User: The target is YojE from Bacillales, and the binder is a nanobody, with each chain numbered sequentially.

Target sequence: MNNDYAYLLGQYRQLWNNRRLEGTGSAEDILKEAIRRELKDENAHPRARKRVAEKFYLAVKRLTDSDMPNEDKLFLIDMHCQVYEQIRS

Starting nanobody: QVQLQESGGGLVQAGGSLRLSCAASGSTSSIQVTGWYRQAPGKEREFVAAIFWNGFTEYRDSVKGRFTISRDNAKNTVYLQMNSLKPEDTAVYYCAARLKFRGSGLDYWGQGTQVTVSS

A model of the two together, with the target as the first chain:
């Protein structure tokens, strides 16, 4: 099973139409921070932001609807679960 | 339903260059991503580079700036240009592809090509 986070970051970028992902640290850290920002709806106007649970559903739906290989979908869904739990704690 | 054939490996001195080729045949329109992996003796296989169906690329950090992955759609061939080679790049290099929509358990792999970088 392929657990290389640089590869998974590439799949994630394709999911969001080449959204630029910048940050410090490992590819894993960059990917987790990108997921965190998405779940918090940080790109939306503050008064229009969706709740974290709604964003979680929308992100998972986007993953399942994509033509990404199934094993990659599973890893990225799990990462979304991990980040979601961290946001709630 | 996809067959991958690597070529271009060999022995090269440190600082040298090699170009690997991965020719694909069969149901190639189904490929979502083609990539290169490498495995040195006693180590786990590791990701090197990938090119996605839309032409975007990703690289392992240790090869960025030295390696370039590219694709010739007319020939159904993916290339890995390896420059500034170091002894630590010594490995068997494998071409791999994953299909759109049905990636589970269906990775396609070539037989591998040896790259040896001497000092």
């Amino acid at each position: 099973m392929n657990n290389d986070y640089a590869y998974l970051l590439g799949q994630y970028r394709q999911l969001w139409n080449n959204r630029r992902l910048e940050g410090t640290g490992s590819a894993e850290d960059i990917l987790k921070e990108a997921i965190r920002r998405e779940l918090k709806d940080e790109n939306a106007h503050p008064r229009a932001r969706k709740r974290v649970a709604e964003k979680f559903y929308l992100a998972v739906k986007r993953l399942t609807d994509s033509d990404m290989p199934n094993e990659d979908k599973l890893f990225l869904i799990d990462m979304h679960c991990q980040v979601y739990e961290q946001i709630r704690s | 339903q996809v067959q991958l054939q690597e070529s271009g490996g060999g022995l090269v001195q440190a600082g040298g260059s090699l170009r690997l080729s991965c020719a694909a045949s069969g149901s190639t329109s189904s490929i979502q991503v083609t990539g290169w992996y490498r495995q040195a003796p006693g180590k786990e296989r590791e990701f090197v580079a990938a090119i996605f169906w839309n032409g975007f690329t990703e690289y392992r950090d240790s090869v960025k700036g030295r390696f370039t992955i590219s694709r010739d759609n007319a020939k159904n061939t993916v290339y890995l240009q390896m420059n500034s080679l170091k002894p630590e790049d010594t490995a068997v290099y494998y071409c791999a592809a994953r299909l759109k929509f049905r990636g589970s358990g269906l990775d396609y792999w070539g037989q591998g090509t040896q790259v040896t970088v001497s000092s």

Advisor: Every structure and effect described here is a model's prediction, not a measurement.

User: What happens with histidine in place of Arg98 and tyrosine in place of Phe101, both in the binder's CDR3?

Advisor: The predicted effect is strongly negative, so the starting sequence remains the working design. Arg98 forms salt bridges with target Glu71 and Asp72, while Phe101 shares a backbone hydrogen bond with target Asp67. The variant cannot be placed reliably. Lost charge pairing is a plausible cause, but the two mutations are not separated here.

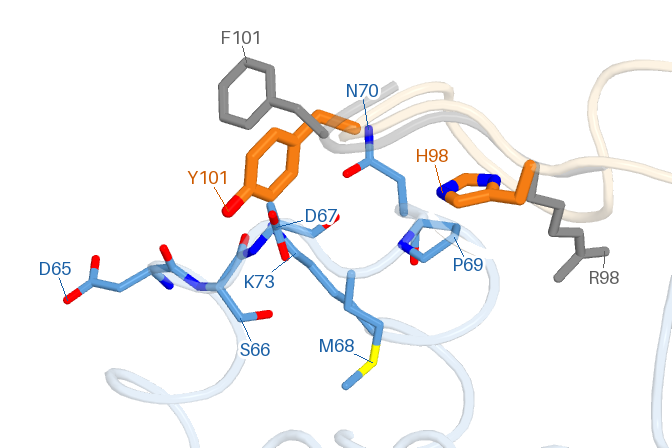
Histidine and tyrosine (orange) in place of Arg98 and Phe101 (gray), overlaid on the earlier pose near target Asp67, Pro69 and Asn70 (blue). The close-ups each come from a single predicted structure, whose polar contacts are dashed; a bond that most other predictions lack is treated as absent in the text.

User: And glutamate in place of Gly103, also in CDR3?

Advisor: Predicted binding is essentially unchanged, and glycine stays. Gly103 only grazes target Asn70, and glutamate finds no lasting partner. Binder Phe101 gains contact with target Lys73, without evident benefit.

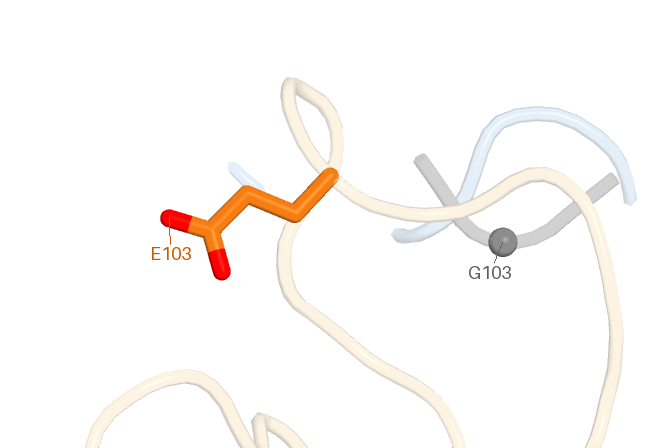
Glutamate in place of Gly103, with the old binder overlaid on the new pose and no target residue close enough to draw.

User: What about valine in place of Gln32 in CDR1, with isoleucine in place of Phe52 in CDR2?

Advisor: This variant ranks lower and is set aside. Gln32 hydrogen-bonds to target Gln11, and Phe52 lies against the target helix at Gly10, Gln11 and Gln14. The new pose is uncertain, but valine cannot make that hydrogen bond and isoleucine lacks a flat ring, so either could contribute.

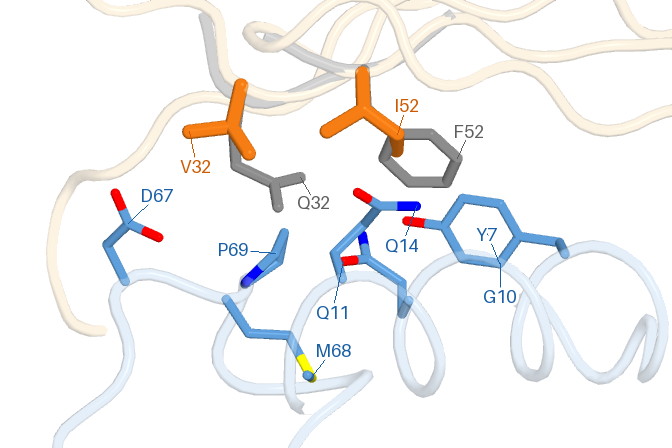
Valine and isoleucine in place of Gln32 and Phe52, overlaid on the earlier pose near target Gly10, Gln11, Gln14 and Pro69.

User: How does serine in place of Trp53, in CDR2, fare?

Advisor: It is predicted to strengthen binding and joins the working design. Tryptophan has no stable target contact, and serine only brushes target Asp67. However, binder Gln32 now rests against target Asp67 and Met68, and binder Asn54 hydrogen-bonds to the backbone of target Gln14. Removing bulk may let these neighbours settle closer.

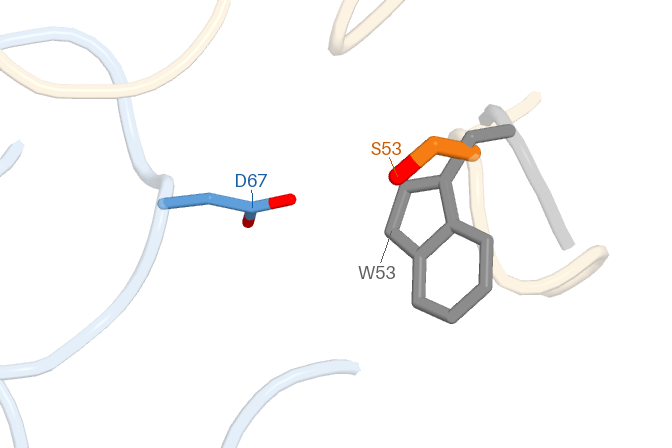
Serine in place of Trp53, beside target Asp67.

User: What about threonine in place of Gly105 in CDR3?

Advisor: By the model, it is much less likely to bind, so glycine stays. Gly105 makes only glancing contact with target Glu71, and the variant has no dependable pose. The contacts don't explain the drop, though the loop may need glycine's flexibility.

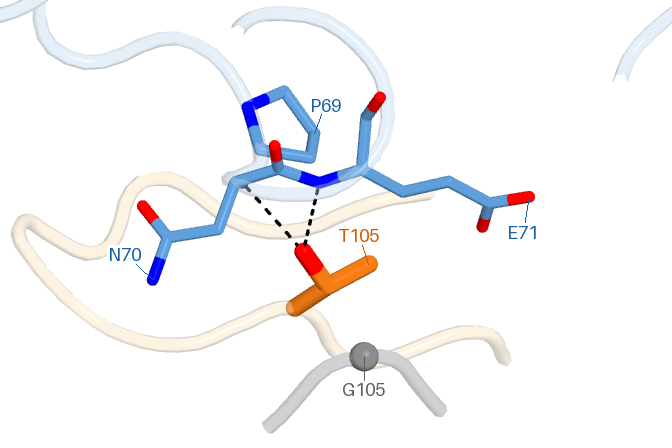
Threonine in place of Gly105, near target Pro69, Asn70 and Glu71.

User: And aspartate in place of Phe56 in CDR2?

Advisor: It ranks far lower and is dropped. Phenylalanine lies against target Arg13, Gln14 and Asn17, whereas aspartate offers only a hydrogen bond to Gln14. Binder Gln32 also loses target Met68, and binder Asn54 loses its bond to the target backbone. This patch seems to favor nonpolar packing over a small charged group.

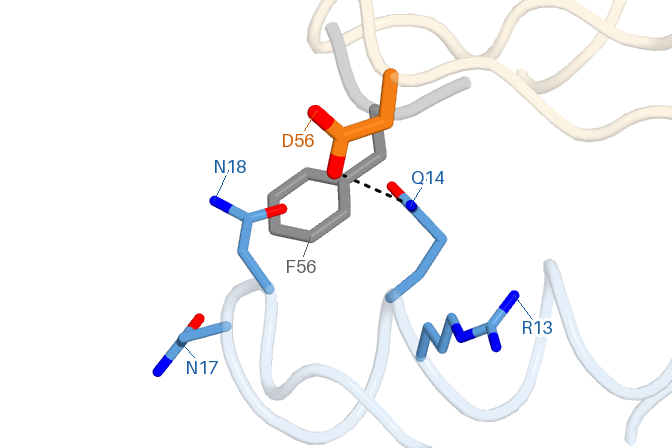
Aspartate in place of Phe56, near target Arg13, Gln14, Asn17 and Asn18.

User: What does methionine in place of Asp107 do in CDR3?

Advisor: It is predicted to weaken binding sharply, so aspartate remains. Asp107 touches target Met1, while its replacement makes no consistent contact. Binder Asn54 also trades a hydrogen bond to target Gln14 for simple packing, which may reflect a wider shift.

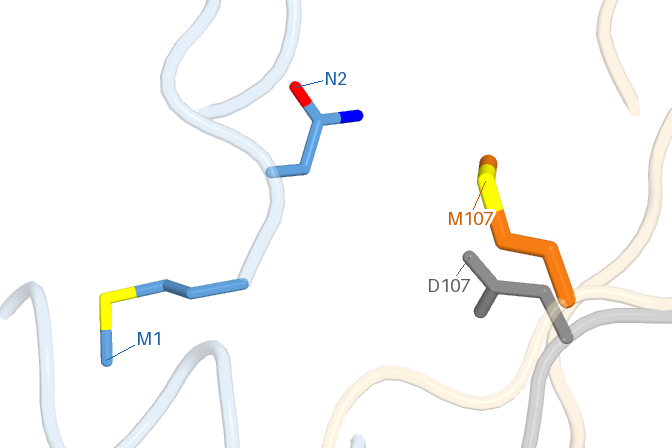
Methionine in place of Asp107, near target Met1 and Asn2.

User: How about histidine in place of Gln32 in CDR1?

Advisor: The variant is predicted to bind far worse and is not kept. Glutamine links two parts of the target, hydrogen-bonding to helix residue Gln11 while resting on loop residues Asp67, Met68 and Pro69. No trustworthy pose emerges with histidine, whose rigid ring may be unable to do both jobs.

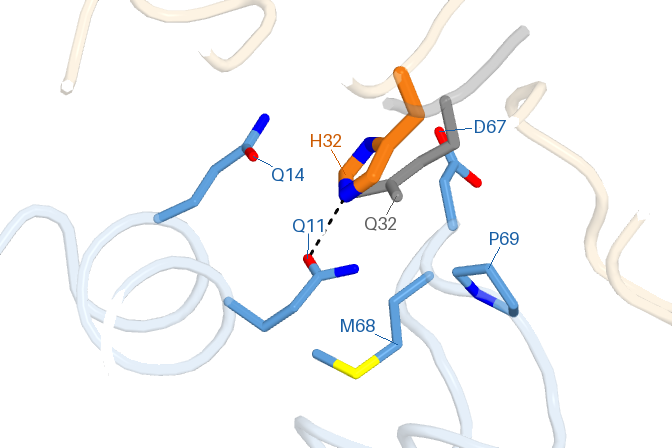
Histidine in place of Gln32, among target Gln11, Gln14, Asp67, Met68 and Pro69.

User: And glutamine in place of Arg98 in CDR3?

Advisor: The predicted effect is large and negative, and arginine stays. In the working design it contacts target Met1 and Pro69 and forms a salt bridge with Asp72. The variant's placement is unresolved, but a shorter, neutral side chain cannot keep that bridge, which probably matters.

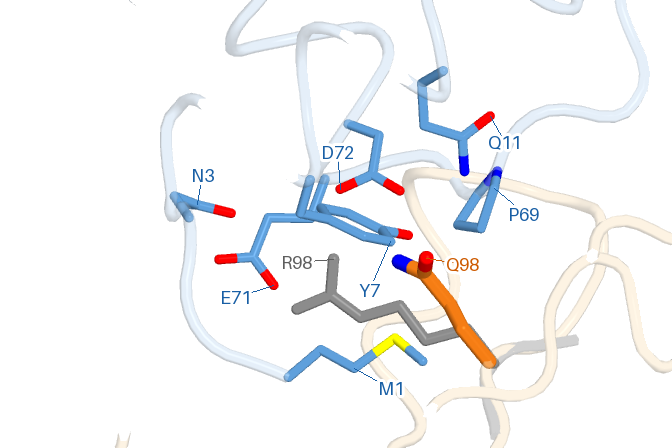
Glutamine in place of Arg98, overlaid on the earlier pose near target Met1, Pro69, Glu71 and Asp72.

User: What about leucine in place of Phe52 and valine in place of Glu58, both in CDR2?

Advisor: The pair ranks far lower, and neither is retained. Phe52 covers target Gly10, Gln11 and Gln14, while Glu58 touches Gly10 and pairs with the charge of target Arg13. With no reliable pose, the cause could be the missing ring, the missing salt bridge or both.

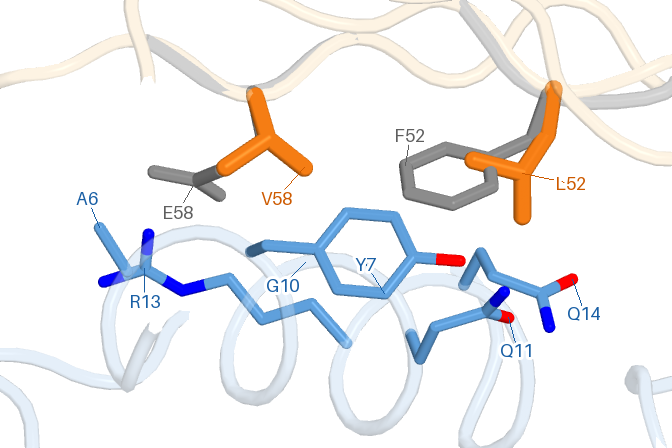
Leucine and valine in place of Phe52 and Glu58, overlaid on the earlier pose near target Gly10, Gln11, Arg13 and Gln14.

User: And phenylalanine in place of Arg98?

Advisor: The model makes it much less likely to bind, leaving the working design unchanged. Its pose is unclear. A ring might replace arginine's packing against target Pro69, but not the salt bridge to target Asp72, so bulk alone appears insufficient.

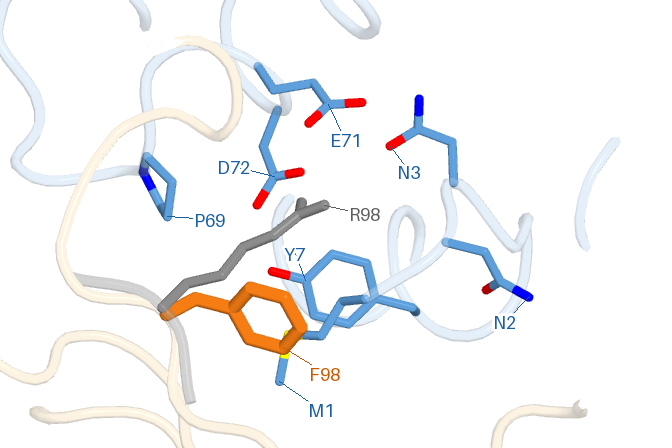
Phenylalanine in place of Arg98, overlaid on the earlier pose near target Tyr7, Pro69, Glu71 and Asp72.

User: What does serine in place of Arg102 do in CDR3?

Advisor: The predicted effect is positive, and the mutation is carried forward. Arginine scarcely reaches target Asn70, whereas serine forms a backbone-to-backbone hydrogen bond with it. The smaller side chain probably helps indirectly, by letting the main chains meet.

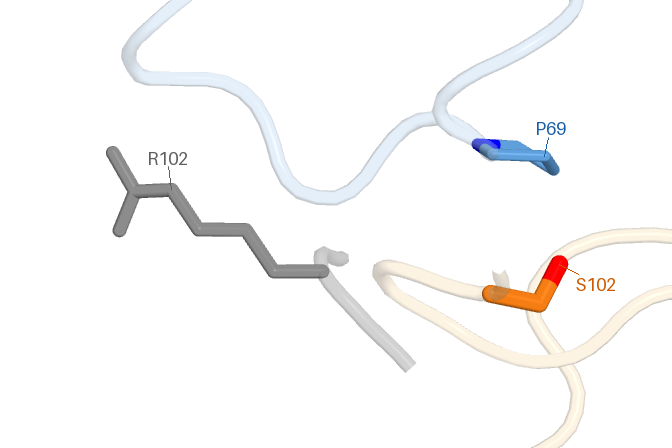
Serine in place of Arg102, with the old binder overlaid on the new pose near target Pro69.

User: On this background, what about methionine in place of Asp107?

Advisor: It again ranks lower and is left out. Aspartate's faint contact with target Met1 disappears. Binder Ser53 and Gly105 gain backbone hydrogen bonds to target Gln14 and Glu71 respectively, but binder Asn54 loses its bond to the Gln14 backbone. New hydrogen bonds need not add up to a better interface.

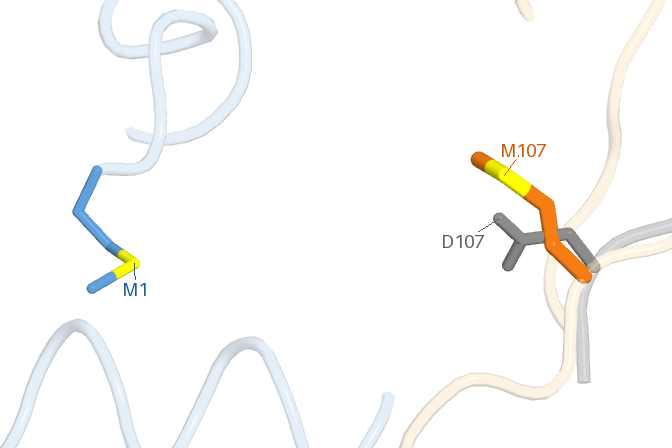
Methionine in place of Asp107, beside target Met1.

User: And arginine in place of Asp107?

Advisor: It is predicted to bind worse, so aspartate stays. Both residues merely skim target Met1, and arginine forms no salt bridge with nearby target Glu71. The contacts leave this unexplained; aspartate may support the shape of CDR3.

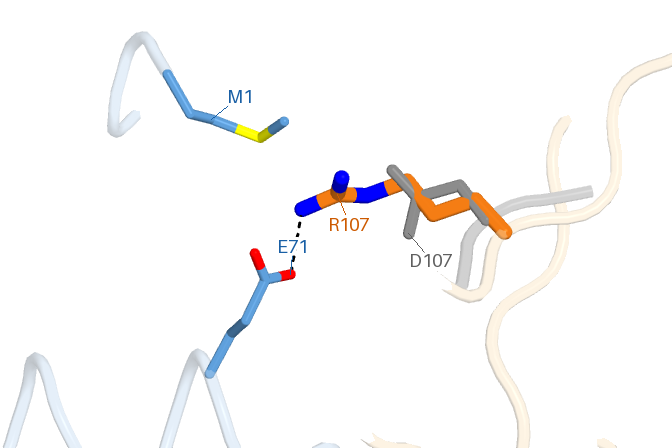
Arginine in place of Asp107, near target Met1 and Glu71.

User: What about glycine in place of Ser53 and isoleucine in place of Phe56, in CDR2?

Advisor: This variant ranks higher and becomes the working design. Glycine gives up serine's light touch on target Asp67. Isoleucine keeps phenylalanine's packing against target Arg13, Gln14 and Arg19, but not Asn17. Binder Gln32 gains a hydrogen bond to target Gln14, and binder Glu58 reaches target Ala6 and Leu9. A slimmer loop may fit the helix better, though neither mutation can be credited alone.

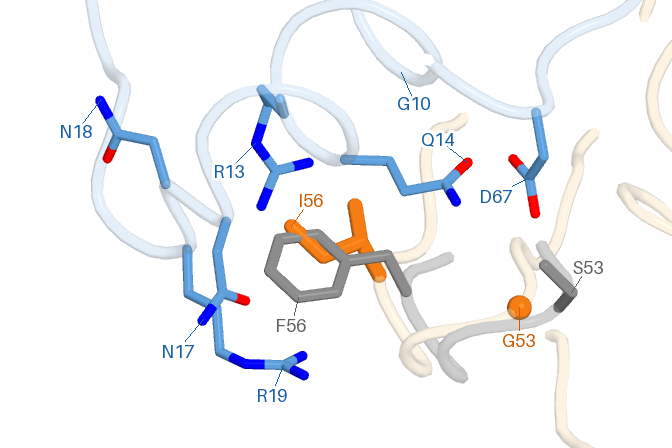
Glycine and isoleucine in place of Ser53 and Phe56, near target Arg13, Gln14, Arg19 and Asp67.

User: And glycine in place of Val33 in CDR1, with tryptophan in place of Asn54 in CDR2?

Advisor: Together they are predicted to weaken binding greatly, and both are dropped. Glycine loses valine's contact with target Tyr7. Tryptophan leans on target Asn17, giving up Asn54's hydrogen bonds to target Gln14 and Arg19. Binder Gln32, Phe52 and Ile56 lose contacts too. Either mutation could be responsible.

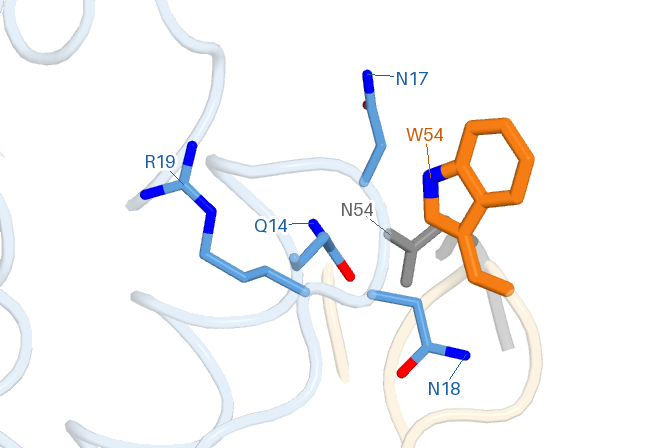
Tryptophan in place of Asn54, near target Gln14, Asn17, Asn18 and Arg19.

User: How does aspartate in place of Gly53, in CDR2, fare?

Advisor: It ranks far lower, so glycine is kept. Glycine has no persistent target contact, and the variant cannot be positioned with confidence. Aspartate might repel nearby target Asp67 or restrict the loop.

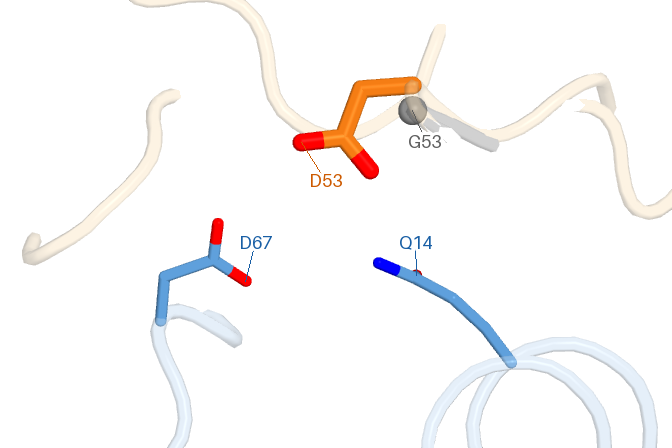
Aspartate in place of Gly53, overlaid on the earlier pose near target Gln14 and Asp67.

User: Which design ranks highest overall?

Advisor: The one with glycine in place of Trp53, isoleucine in place of Phe56 and serine in place of Arg102. It is predicted to bind far better than the start, with moderate confidence in its modelled interface.

Its sequence: QVQLQESGGGLVQAGGSLRLSCAASGSTSSIQVTGWYRQAPGKEREFVAAIFGNGITEYRDSVKGRFTISRDNAKNTVYLQMNSLKPEDTAVYYCAARLKFSGSGLDYWGQGTQVTVSS

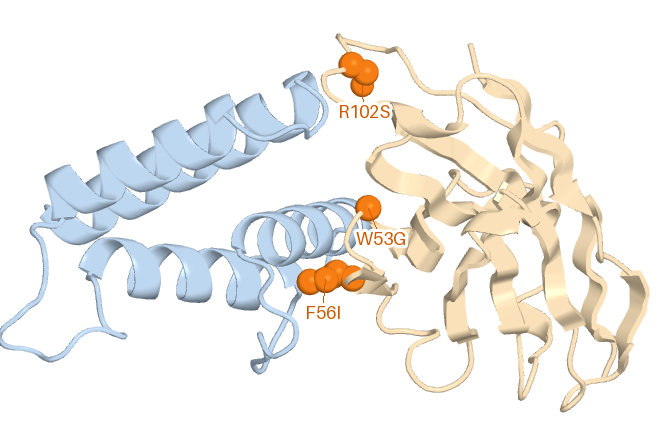
The whole complex, with the target pale blue, the binder pale orange and side chains that differ from the start as orange spheres.

User: What does this target want from a binder?

Advisor: Along the target helix, the predictions favor nonpolar packing from binder Val33, Phe47, Phe52 and Ile56, hydrogen bonds from binder Gln32 and Asn54, and an acidic residue at binder position 58 facing target Arg13. Several of these are changed only in pairs, and Phe47 never, so their individual importance is less certain.

Across target Asp67 to Asp72, the predictions favor binder Arg98 for its salt bridge, with backbone hydrogen bonds from binder Phe101 and Ser102. Elsewhere on the binder they prefer a small, uncharged residue at 53, glycine at 105 and aspartate at 107. They disfavor replacing Arg98 or Gln32, and putting aspartate at 53 or 56.